Refining a helical minibinder against a head decoration protein

A surface that mixes greasy side chains, hydroxyl groups and acids poses a chemical problem: a binder must cover the nonpolar parts without leaving buried polar groups unpaired. The head decoration protein from Eubacteriales offered such a site, built from strands and loops. Every effect on binding described here, like every structure, came from computer prediction rather than experiment.

Target sequence: MKVEKGKLIKESLNILASEKFTAFTYTVPASKGEMVEGRKIVKAGTILPENDATAKGVLLDDVDVTNGDNLGALIEQGFILKDRLPIAPATEAITALKQITFK

Starting binder, 72 residues: SMKKRKELFREFFKENPDPFIRKMAEEFLRAMEKGDLKRMRQILEEVARQTDDAMVLRQMIKLYNFYKREMQ

Co-folded model of the target and the binder:
Amino acid sequence: MKVEKGKLIKESLNILASEKFTAFTYTVPASKGEMVEGRKIVKAGTILPENDATAKGVLLDDVDVTNGDNLGALIEQGFILKDRLPIAPATEAITALKQITFK
Amino acid sequence: SMKKRKELFREFFKENPDPFIRKMAEEFLRAMEKGDLKRMRQILEEVARQTDDAMVLRQMIKLYNFYKREMQ
Repeated sequence: MKVEKGKLIKESLNILASEKFTAFTYTVPASKGEMVEGRKIVKAGTILPENDATAKGVLLDDVDVTNGDNLGALIEQGFILKDRLPIAPATEAITALKQITFK
Repeated sequence: SMKKRKELFREFFKENPDPFIRKMAEEFLRAMEKGDLKRMRQILEEVARQTDDAMVLRQMIKLYNFYKREMQ
């Protein structure tokens, strides 16, 4: 991130406390979407598949699922600002996400 | 348009300092031009393992989801 364009890109670290993370691709179900201005959106910071002991990661970015399931990235390791999440992580999800530090 | 989206994608990735990521971005576009969604997803998964740059993942995922929608 050494260029001036990188400054605009960095503003989108919204839920990440630091730039260090790993993620994997994940099919985000439309059933998790909320209506936002005529689109069905699964918000960044949503814990998937569920906010419980089955948690596999934290959604990196909003995913538009208006036309059905779509691809997203789940953070599996990193530092996350829990106050920026749309829903607070459940204790069981925190325990399951062993590589994530919620700050 | 698809042509404009491809141009913006190429412009974004040509500045990436990692030659592996630049090569994967080129292969991603070639797979898209062939309609090979399976290959696009394989490339995306490989890139996800190699990068900690959120914008790399965002750009690739956005193009994948857009193209998949256009095929519907």

The binder approached the target with its third and fourth helices. Each mutant was built from and compared with the parent sequence, meaning the best design up to that point.

For the R58Y+K68N variant, predicted binding deteriorated sharply. In the parent, Arg58 formed a salt bridge with target Asp61, and Lys68 hydrogen-bonded to target Asn70 and the Asp69 backbone. The mutant could not be placed reliably. Losing both long, positive side chains may have been responsible, but their effects could not be separated.

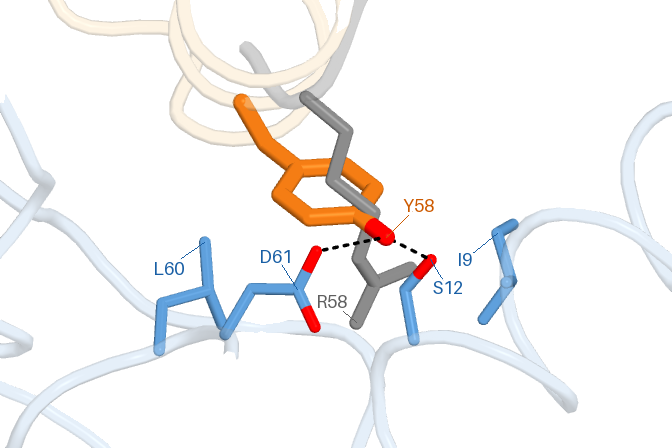
R58Y near target Ser12, Leu60 and Asp61, with the old side chain gray, the new one orange and target residues blue. Here and below, any dashes link polar atoms that lie close in one sampled model; some don't hold up in repeat predictions, and the text doesn't count them.

Swapped into the parent sequence, D52G was predicted to boost binding. This loop position only grazed target Glu19 and Phe21, before and after. However, binder Ala48 gained a backbone-to-backbone hydrogen bond with target Ala23, and binder Glu45 reached target Phe24. Glycine may have let the binder settle closer, while removing an acid near Glu19. D52G was kept.

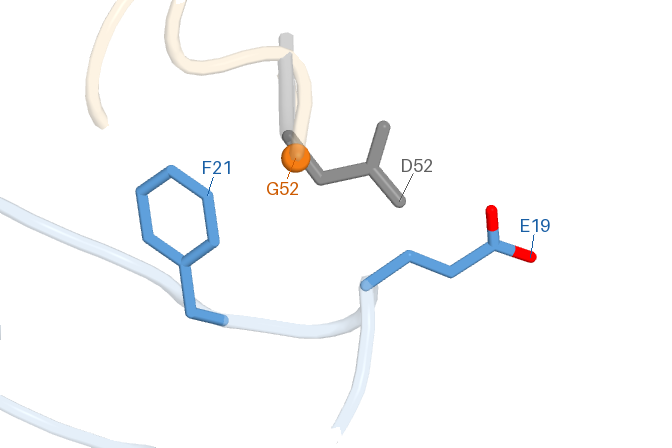
D52G with target Glu19 and Phe21.

In our computational screen, L44Y was predicted to weaken binding greatly. Binder Leu44, in the third helix, had lightly brushed target Thr25 and Leu71, and with tyrosine no dependable complex emerged. The ring was perhaps too large for that space.

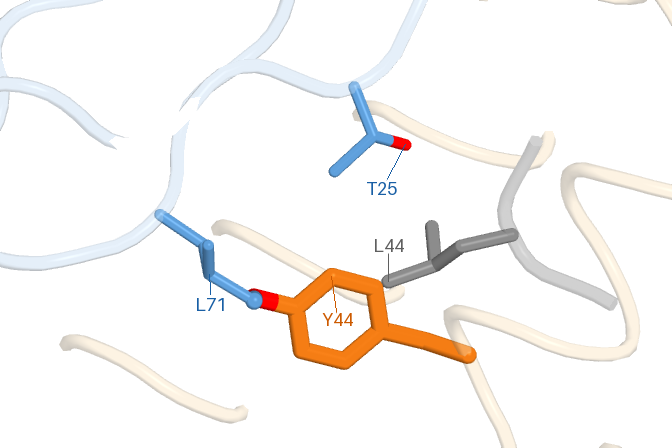
L44Y with target Thr25 and Leu71.

For the T51S+R69N variant, binding probably improved. Binder position 51 stayed at the fringe of target Phe21, while position 69 gave up hydrogen bonds to target Asn70 and the Asn67 backbone. Meanwhile, binder Gly52 gained a backbone hydrogen bond with Phe21, which may have outweighed those losses. Neither mutation could be credited alone, and both were carried forward.

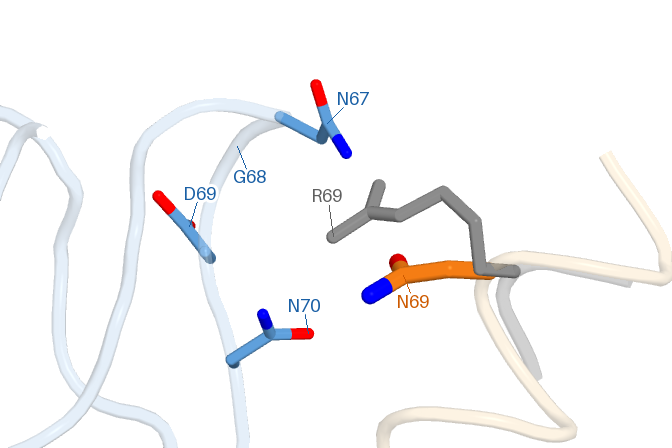
R69N with target Asn67, Asp69 and Asn70.

Introduced together, L44Q+G52F was predicted to impair binding severely. It put a polar amide near target Thr25 and Leu71, and a bulky ring where glycine had bonded to the Phe21 backbone. Either could explain why the model found no convincing arrangement.

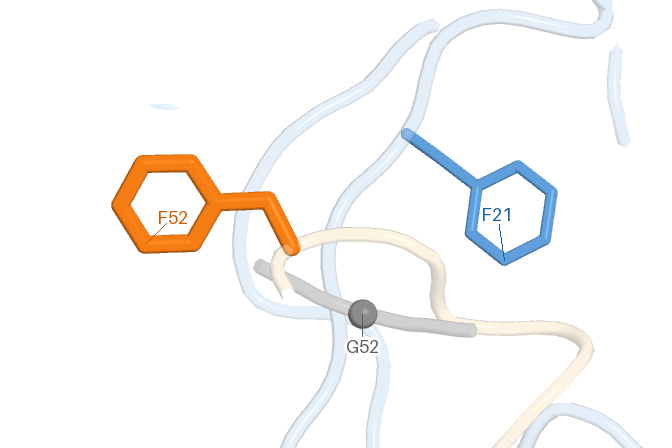
G52F with target Phe21.

The screen predicted weaker binding for L57G. Leu57, in the binder's fourth helix, had rested against target Phe21 and Leu60, whereas glycine made no lasting contact. The binder moved, and its Glu45 lost hydrogen bonds to target Thr25. Leucine apparently supplied a hydrophobic anchor, and glycine may also have loosened the helix.

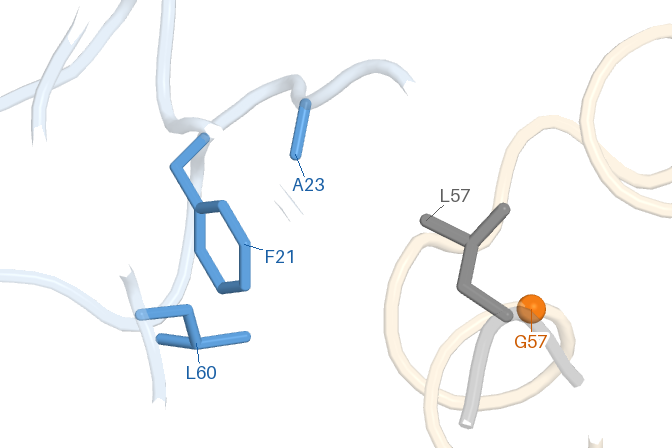
L57G with target Phe21, Ala23 and Leu60.

For the R58K variant, predicted binding was essentially unchanged. Lysine traded the salt bridge with target Asp61 for hydrogen bonds to the backbone of Glu11 and Ser12. Binder Lys62 took over the pairing with Asp61, though some contacts elsewhere disappeared. The gains and losses seemed to cancel, and the parent was retained.

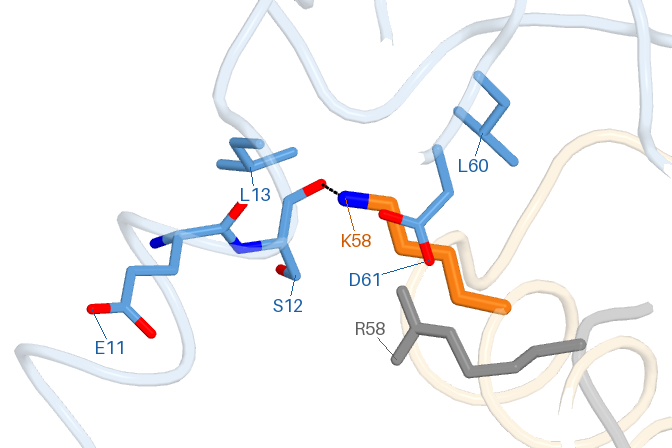
R58K with target Glu11, Ser12 and Asp61.

Placed in the parent sequence, S51E+K68Y reduced predicted binding. Glu51 had no persistent partner, and Tyr68 lay against target Asn70 without lysine's hydrogen bonds. The binder shifted, breaking its bonds from Arg41 to target Thr27 and from Glu45 to the Thr25 backbone. The lost polar contacts offered a plausible explanation, though neither mutation was tested alone.

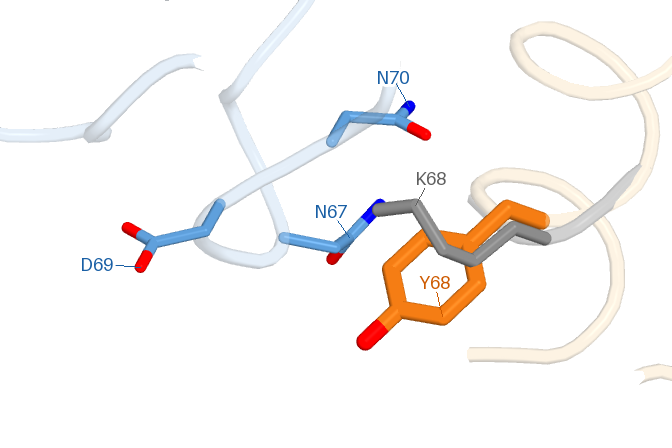
K68Y with target Asn67, Asp69 and Asn70, the old binder overlaid on the new pose.

In the screen, L44I was predicted to strengthen binding. Where leucine had only skimmed target Thr25, isoleucine sat firmly against it, as did the neighboring binder Glu45. Isoleucine branches closer to the backbone, which probably filled the gap without tyrosine's bulk. L44I joined the parent sequence.

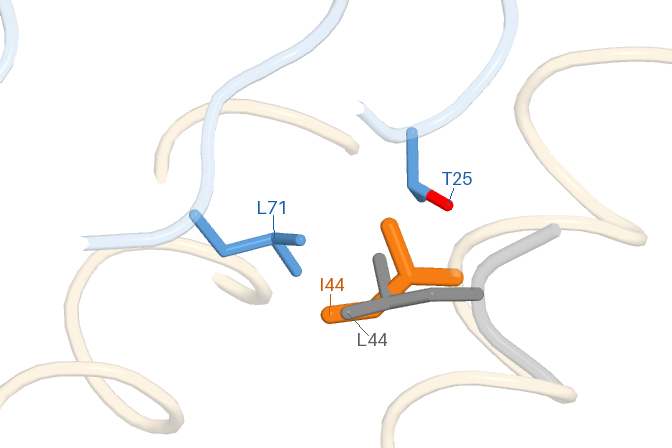
L44I with target Thr25 and Leu71.

For the Y64E variant, modelled binding fell steeply. The ring of binder Tyr64 had covered target Leu71, which glutamate scarcely reached. The binder was repositioned, and its Arg41 lost hydrogen bonds to target Thr25 and Thr27. A charged carboxylate was probably a poor cover for leucine.

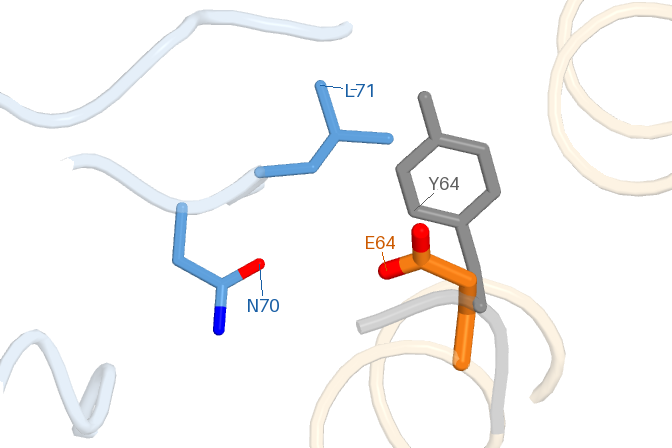
Y64E with target Asn70 and Leu71.

Swapped into the parent, L57F was expected to impair binding. Phenylalanine left target Phe21 and Leu60 for Ala23, Phe24, Thr25 and Ala73. The binder shifted, pulling its Ile44 off Thr25. Reaching more residues was therefore no guarantee of a better fit. Together with the glycine mutant, this suggested that position 57 needed a medium-sized hydrophobic group.

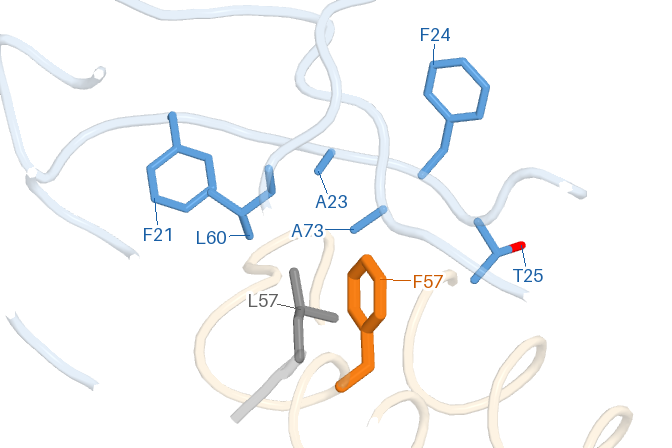
L57F with target Phe21, Ala23, Phe24, Thr25, Leu60 and Ala73.

Our screen predicted much weaker binding for R41Y+G52Q. Tyr41 kept a hydrogen bond to target Thr25 but lacked arginine's bond to Thr27, while Gln52 remained marginal to target Glu19 and Phe21. The binder moved, and its Glu45 lost hold of Phe24 and Thr25. Either mutation might have disturbed the third helix's fit along this strand.

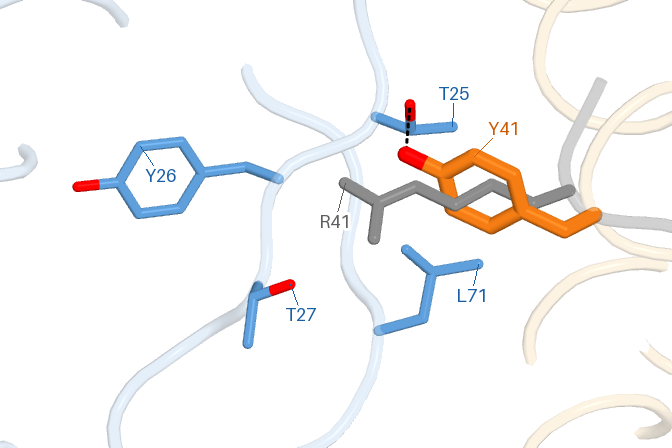
R41Y with target Thr25, Tyr26, Thr27 and Leu71.

For the Y64W+K68I variant, binding probably deteriorated. Tryptophan still covered target Leu71 and added a hydrogen bond to Asn70, but isoleucine could not reproduce lysine's bonds to Asp69 and Asn70. The binder also slid, separating its Ile44 from target Thr25. Tryptophan's own effect remained unknown.

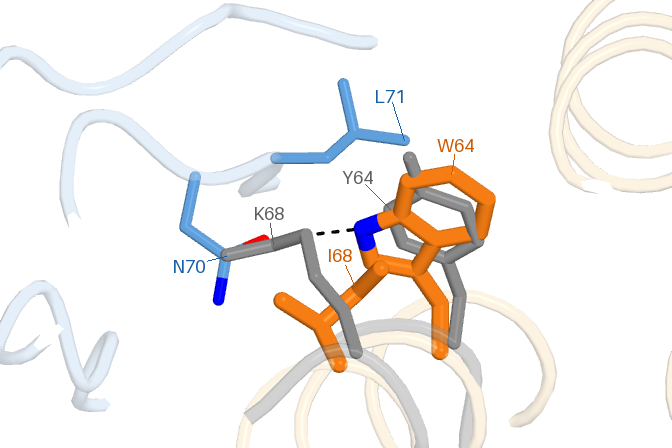
Y64W+K68I with target Asn70 and Leu71, the old binder overlaid on the new pose.

Added to the parent sequence, R30K+A54R boosted predicted binding. Binder position 30 stayed clear of the target. Ala54 had touched only target Phe21 and Leu60. Arginine kept those contacts, reached Asn14 and Leu16, hydrogen-bonded to Ser12 and took over the Asp61 salt bridge from binder Arg58. A long nonpolar stem with a charged tip seemed to suit this mixed patch, although A54R was not tested alone. Both mutations were kept.

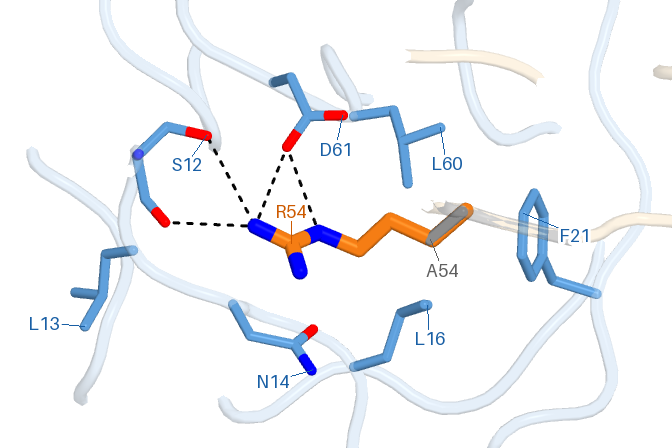
A54R with target Ser12, Asn14, Leu16, Phe21, Leu60 and Asp61.

In our computational screen, R49Y left predicted binding about the same. Binder Arg49 had formed a salt bridge with target Glu76, whereas tyrosine only brushed Thr22, Ala23 and Glu76. The bridge perhaps contributed little, or a new contact between binder Arg41 and target Thr25 compensated. The parent was retained.

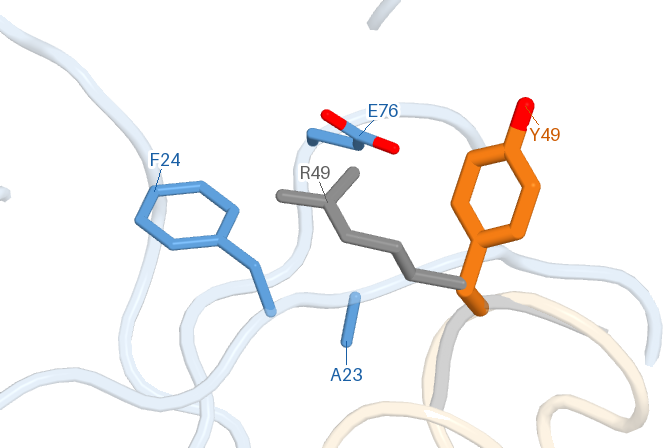
R49Y with target Ala23, Phe24 and Glu76.

For the G52W+N65L variant, predicted binding collapsed. Binder Asn65 had nestled against target Asn70 and Leu71 and hydrogen-bonded to the Leu71 backbone, which a leucine side chain cannot do. Tryptophan also added bulk to the binder's loop. No trustworthy complex was obtained, so the cause remained open.

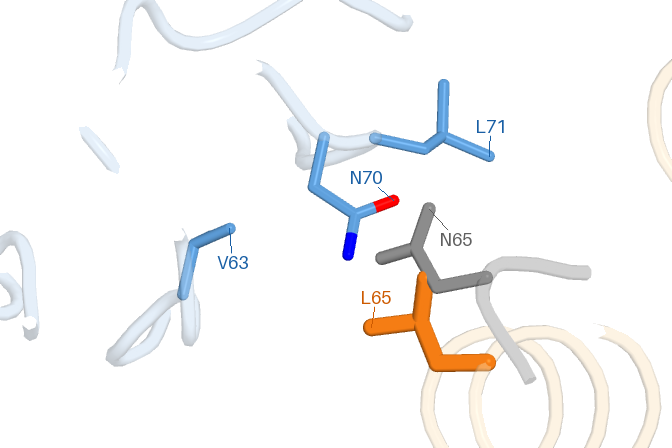
N65L with target Val63, Asn70 and Leu71.

The best design carried R30K+L44I+T51S+D52G+A54R+R69N. It was predicted to bind far better than the starting binder, with a confidently modelled interface.

Final binder: SMKKRKELFREFFKENPDPFIRKMAEEFLKAMEKGDLKRMRQIIEEVARQSGDRMVLRQMIKLYNFYKNEMQ

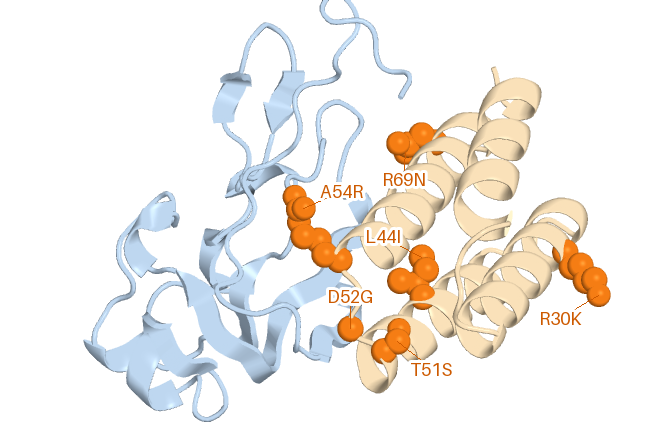
The final complex, with the target pale blue, the binder pale orange and side chains that differ from the start shown as orange spheres.

Along the target strand from Ala23 to Thr27, the predictions favored a close-fitting third helix. Binder Arg41 and Glu45 supplied hydrogen bonds, Ile44 provided compact hydrophobic contact with Thr25, and Ala48 paired with the Ala23 backbone. Glycine was preferred at loop position 52, where every larger replacement fared badly, though always alongside another mutation.

In the fourth helix, the predictions favored leucine at position 57 against target Phe21 and Leu60, and an aromatic ring at 64 over target Leu71, beside the unmutated Ile61. Long, positive side chains at 54 and 58 suited the target's acids, with Arg54 finally pairing with Asp61 and Arg58 with Glu11. Binder Asn65 and Lys68 provided hydrogen bonds to the target stretch from Asp69 to Leu71.

Lysine at 58 and tyrosine at 49 were tolerated. The predictions argued against tyrosine at 44, a much smaller or bulkier residue at 57, an acid at 64 and, less certainly, giving up the hydrogen bonds made by positions 41, 65 and 68.